# Minibinder interface with a TACK group PUA-like domain protein

The target is the rRNA small subunit methyltransferase F RNA-binding PUA-like domain-containing protein from the TACK group.

Target sequence: MIDEFIAWFKDRFGGDISHLKDFLIISGEKRIRMISPESREINGAIRGIYIAKITPFGFSLSIEGSQILGKYARKNVVNLSKEVALMWMKGEDIPLGDHSMEKGTVMVKYKWVFMGSGYFDGQKVRNYVPGERRLE

Starting binder sequence: DNNVILLVDKRFLDLLKEILKGTSPKSNPIVSAILKKAKEALKDKKERKIIKVNYTKIWKKFIKELFKND

Every structure and binding outcome here comes from prediction, not measurement.

## The helices and strand 1

The variant p.Leu16Arg with p.Pro29Arg is predicted to weaken binding relative to the starting design. Binder Leu16, in helix 1, only grazes target Met34, and its replacement finds no stable partner. In helix 2, position 29 brushes target Gln67 with either residue. Binder Phe12 loses target Met34 and Ile35, and binder Arg11 loses its salt bridge to target Asp22, so the cost may be indirect.

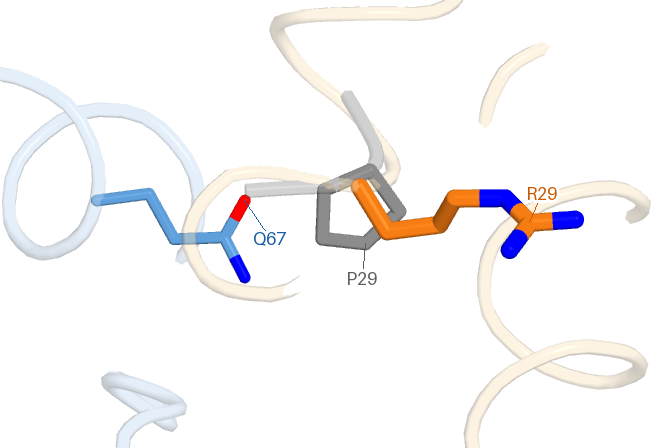
The p.Pro29Arg change beside target Gln67, with the old side chain gray, the new one orange and the target blue. Each close-up shows one of several predicted models, with close polar atoms joined by dashes; only those that persist from model to model count as bonds in the text.

Combining p.Leu6Pro and p.Trp59Ile also ranks lower. Binder Trp59, in helix 3, lies against target Ile63, Met89, Val113, Met115 and Arg133, whereas isoleucine reaches only target Ile63 and Arg133. In strand 1, proline gives up leucine's packing against target Gly48 and Ile49, and neighbouring binder Ile5 loses its backbone hydrogen bonds to the target. An underfilled hydrophobic patch and a distorted strand are both plausible causes.

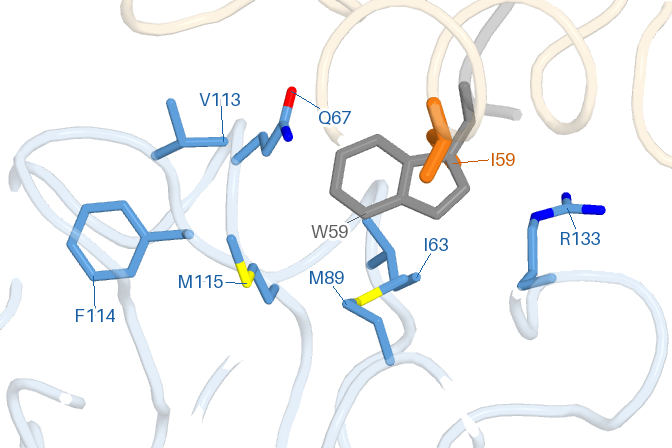
The p.Trp59Ile change among target Ile63, Met89, Val113, Met115 and Arg133.

With p.Lys60Glu and p.Phe67Tyr, both in helix 3, predicted binding is essentially unchanged. Glutamate loses lysine's contacts with target Glu132 and Arg133. Binder Phe67 rests on target Lys82, Ala85, Leu86, Met89, Tyr110, Met115 and Leu135, of which tyrosine keeps only Leu86. The contacts do not explain why these losses are tolerated.

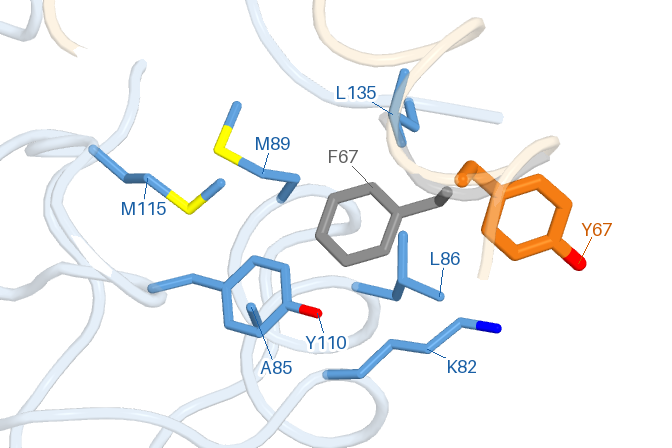
The p.Phe67Tyr change with target residues including Ala85, Leu86 and Met89.

The pair p.Asn3Gln and p.Glu18Arg ranks about level with the starting design. Neither residue at binder position 3, in strand 1, engages the target steadily. In helix 1, arginine forfeits glutamate's salt bridge to target Lys71 and hydrogen bond to target Tyr72, but keeps the backbone bond to Lys71 and meets target His19. The salt bridge therefore appears dispensable.

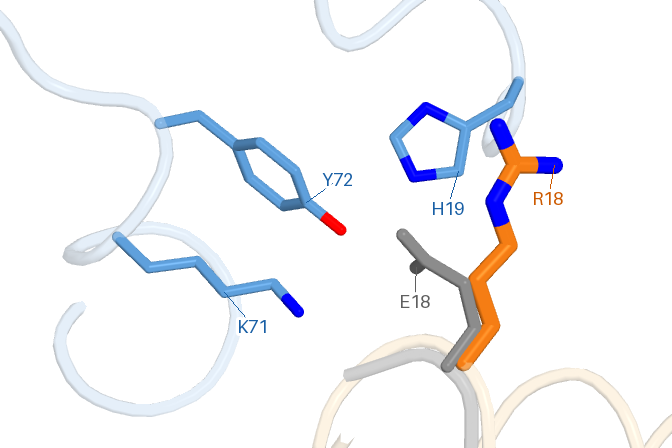
The p.Glu18Arg change near target His19, Lys71 and Tyr72.

A variant carrying p.Glu18Phe and p.Phe67Gly is expected to be a weaker binder. Binder Phe18 contacts target His19 and Lys71 much as the tolerated arginine does. Suspicion thus falls on binder Gly67, which has no side chain to cover the hydrophobic surface around target Leu86, although neither change is tested alone. The starting design remains the best design so far.

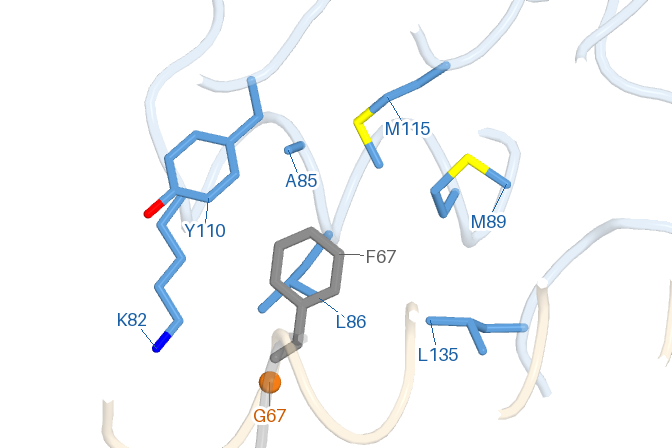
The p.Phe67Gly change with target residues including Lys82, Leu86 and Met115.

## The chain ends and adjoining segments

Together, p.Asn2Lys and p.Val4Ala are predicted to strengthen binding, and both are carried forward. In the binder's N-terminal loop, Lys2 reaches target Glu132, where asparagine has no lasting contact. In strand 1, alanine sits against target Ile49 instead of Gly48. Binder Asp1 also gains salt bridges to target Arg31 and Arg33 and packing against Tyr50, suggesting that the whole terminus settles more favorably.

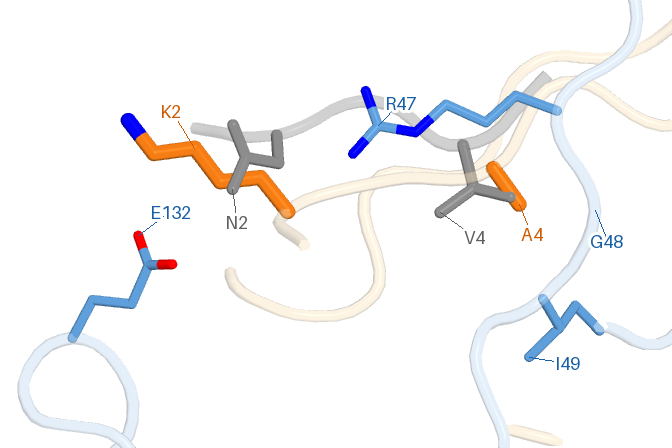
The p.Val4Ala and p.Asn2Lys changes with target Arg47, Gly48, Ile49 and Glu132.

Adding p.Ile5Val and p.Asn69Tyr leaves the ranking about the same, and neither is retained. Valine, β-branched like isoleucine, preserves strand 1's contact with target Ile46 and pairs with the backbone of target Arg47 and Gly48. In the C-terminal loop, tyrosine replaces a glancing contact with target Lys82 with packing against target Lys90, Leu135 and Glu136. Binder Asp70 meanwhile stops resting on Lys82, which may offset the gain.

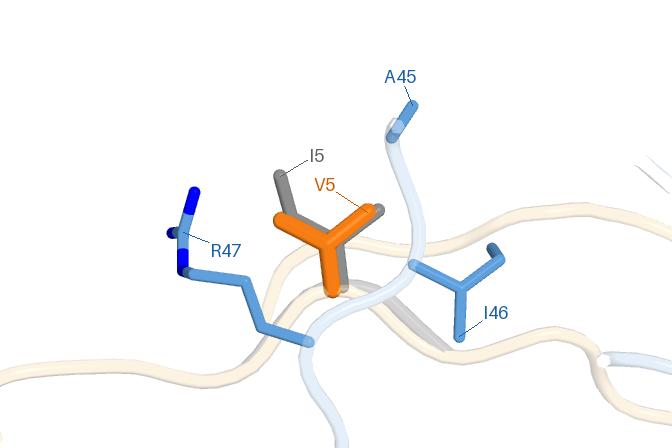
The p.Ile5Val change alongside target Ala45, Ile46 and Arg47.

The variant p.Tyr55Leu with p.Asp70His ranks higher and becomes the best design so far. In helix 3, leucine keeps tyrosine's contact with target Glu64 but not Arg133, while the terminal histidine gives up a salt bridge to target Lys82. These losses do not explain the improvement. Binder Ile63 newly meets target Met89, so a better seating of helix 3 is one possibility.

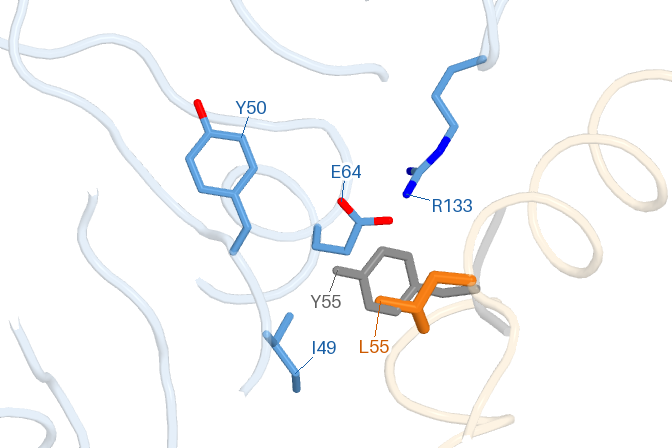
The p.Tyr55Leu change among target Ile49, Tyr50, Glu64 and Arg133.

Introducing p.Asn3Phe and p.Ile5Thr into strand 1 makes no clear difference to predicted binding, and both are set aside. Binder position 3 loses its backbone hydrogen bond to target Arg47. Threonine loses target Ile46 and Arg47 but still pairs with the backbone of target Gly48, and binder Leu7 gains target Ile42. Partial strand pairing seems to suffice.

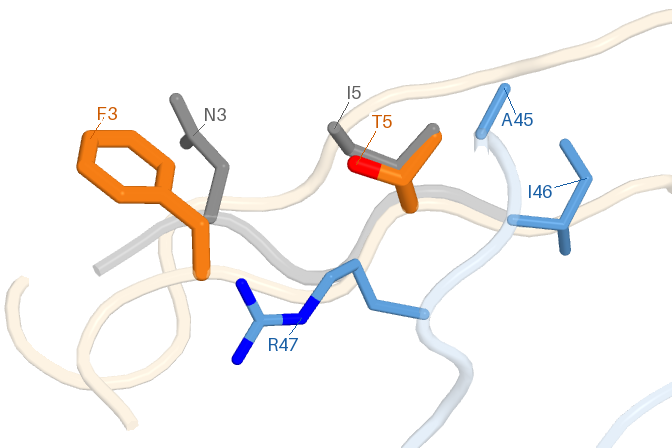
The p.Ile5Thr and p.Asn3Phe changes beside target Ala45, Ile46 and Arg47.

## Helix 3 with helix 2 and the strand 1 region

The changes p.Ile30Trp and p.Leu66Phe are predicted to weaken binding. In helix 2, binder Ile30 lies against target Glu64 and Gln67, and tryptophan extends to target Ile49 and Ile68. In helix 3, phenylalanine spreads beyond leucine's partner, target Tyr110, to Lys111, Trp112, Val113 and Met115. However, binder Leu15, Ser27 and Val31 lose target Leu20, Trp112 and Ile68, respectively. The added bulk may displace packing that already fits.

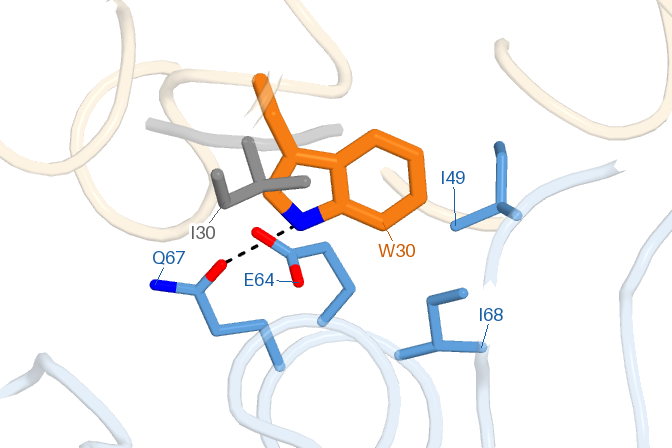
The p.Ile30Trp change among target Ile49, Glu64, Gln67 and Ile68.

Pairing p.Leu7Asp with p.Trp59Tyr gives a variant that ranks lower. In strand 1, aspartate hydrogen-bonds to target Ser39 but drops leucine's contacts with target Ser36 and Glu38, and brings negative charge near that glutamate. Tyrosine retains only target Ile63. Like isoleucine at this position, it misses target Met89, Val113 and Met115, suggesting that tryptophan's larger ring system matters, though each replacement comes with another change.

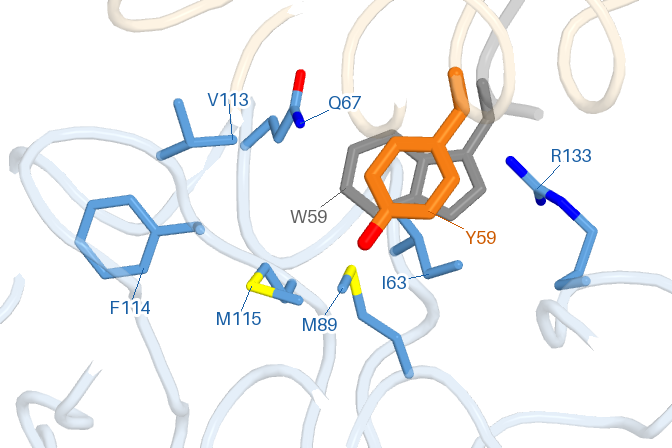
The p.Trp59Tyr change with target Ile63, Met89, Val113, Met115 and Arg133.

With p.Asp9Thr and p.Thr56Phe, the design is expected to be a stronger binder, and both changes are kept. Binder Asp9, in the loop after strand 1, hydrogen-bonds to target Ser36 but sits near the like-charged target Glu38. Neutral threonine instead touches and hydrogen-bonds to that glutamate. In helix 3, phenylalanine loses a hydrogen bond to target Arg133 but lies across both Glu132 and Arg133. Charge relief, broader packing or both may account for the gain, which comes even though binder Trp59 lets go of target Arg133.

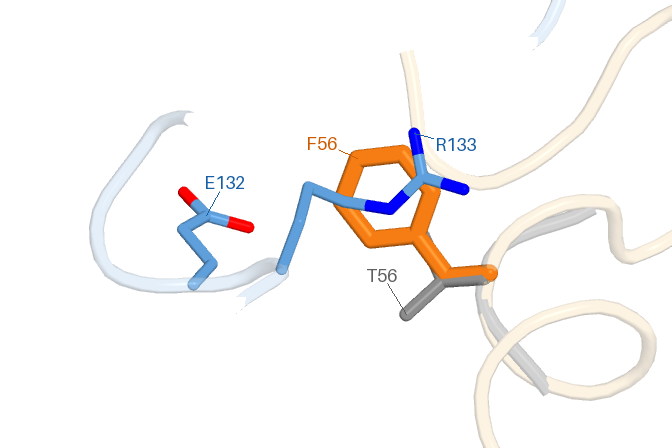
The p.Thr56Phe change against target Glu132 and Arg133.

## The N-terminal segment and the end of helix 3

The variant p.Ala4Leu with p.Ile63Glu ranks far lower than the best design so far. It cannot be placed reliably on the target, so its contacts are unknown. Beforehand, binder Ala4 meets target Ile49, and binder Ile63 in helix 3 meets target Met89 and Leu135. Leucine might crowd strand 1, and glutamate would put a charge against hydrophobic side chains.

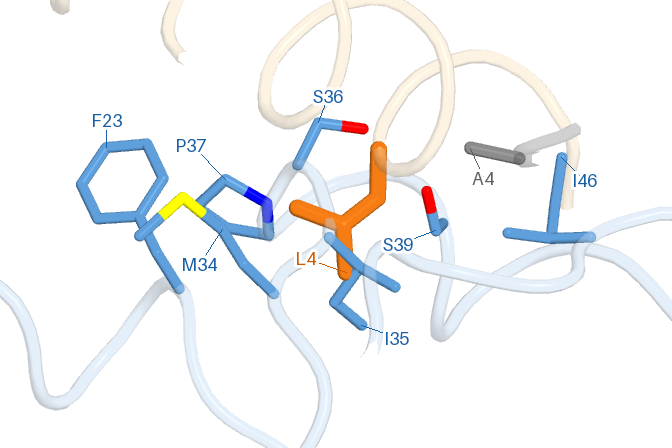
The p.Ala4Leu change, with the variant laid onto the earlier design's pose and target residues including Phe23, Met34 and Ile46.

For p.Ile5Thr with p.Arg11Lys, predicted binding holds roughly steady, and neither is adopted. The backbone partner of binder position 5 switches from target Arg47 to Gly48. In helix 1, lysine loses arginine's salt bridge to target Asp22, but keeps target Phe23 and Pro37 and adds Glu38. A long, positive side chain appears adequate without that particular bridge.

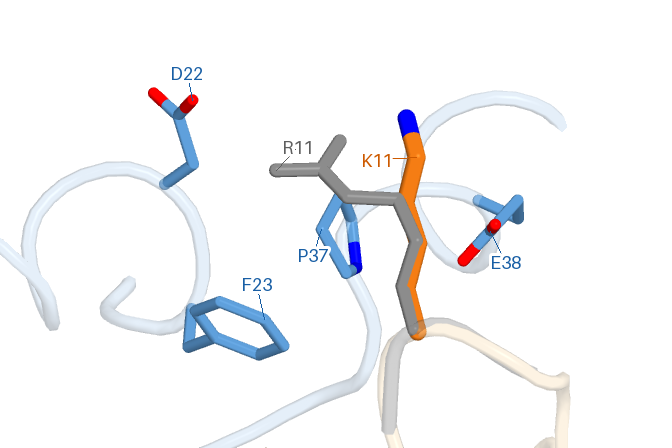
The p.Arg11Lys change near target Asp22, Phe23, Pro37 and Glu38.

The loop changes p.Thr9Leu and p.Lys21Ile are predicted to weaken binding greatly. Leucine loses threonine's hold on target Glu38, and the binder shifts position. Where binder Lys21 makes a backbone hydrogen bond to target Lys71, isoleucine lies among target Phe23, Met34, Ile35 and Ile49 and bonds to Ser36. Binder Asp1 also leaves target Arg31, Arg33 and Tyr50. The new hydrophobic contacts probably reflect a different, poorer docking arrangement.

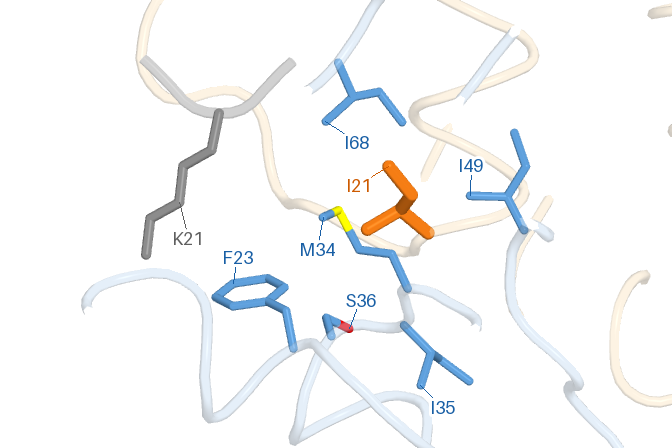
The p.Lys21Ile change, with the old binder laid onto the new pose and target Phe23, Met34, Ile35, Ser36, Ile49 and Ile68.

A variant bearing p.Arg11Leu and p.Phe67Leu is expected to be a far weaker binder, and no dependable bound arrangement emerges. The changes remove helix 1's positive charge beside target Asp22 and helix 3's ring against target Lys82, Ala85, Leu86 and Met115. Since lysine and tyrosine are tolerated at these respective positions, the missing charge, the missing ring or both may be responsible.

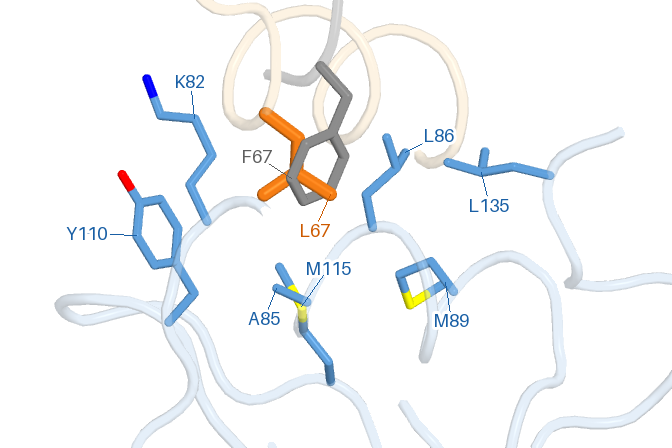
The p.Phe67Leu change with target residues including Lys82, Ala85, Leu86 and Met115.

## The whole interface

The best design overall carries p.Asn2Lys, p.Val4Ala, p.Asp9Thr, p.Tyr55Leu, p.Thr56Phe and p.Asp70His. It ranks far higher than the starting design, and its interface is predicted with confidence.

Final binder sequence: DKNAILLVTKRFLDLLKEILKGTSPKSNPIVSAILKKAKEALKDKKERKIIKVNLFKIWKKFIKELFKNH

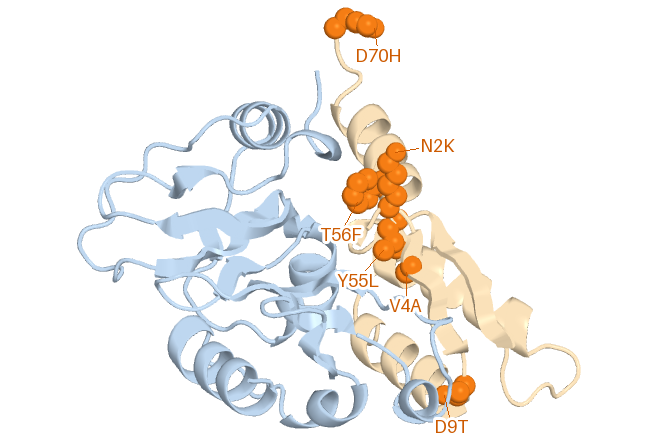
The final complex, with the target pale blue, the binder pale orange and side chains that differ from the start as orange spheres.

Because the changes come in pairs, preferences at single positions remain inferences. The predictions favor a hydrophobic face on binder helix 3: tryptophan at 59 against target Met89, Val113 and Met115, isoleucine at 63 against target Met89 and Leu135, and an aromatic ring at 67 by target Leu86. Binder Leu55 and Phe56 suit the same helix. In helix 1, binder Phe12 and Leu15 cover the surface around target Met34, with a long, positive side chain favored at 11.

Along strand 1, the predictions favor backbone pairing with target Arg47 or Gly48, a small residue at binder position 4 and leucines at 6 and 7. On either side, binder Asp1 faces target Arg31 and Arg33, and a neutral hydrogen-bonding residue at 9 faces target Glu38. Binder positions 3, 5 and 18 appear more permissive.

The lower-ranking variants argue against proline in strand 1, acidic residues at binder positions 7 or 63, smaller side chains at 59 or 67, and paired arginines at 16 and 29. They also disfavor extra bulk at 30 and 66 together and hydrophobic replacements at 9 and 21 together, where new contacts come at the expense of established ones.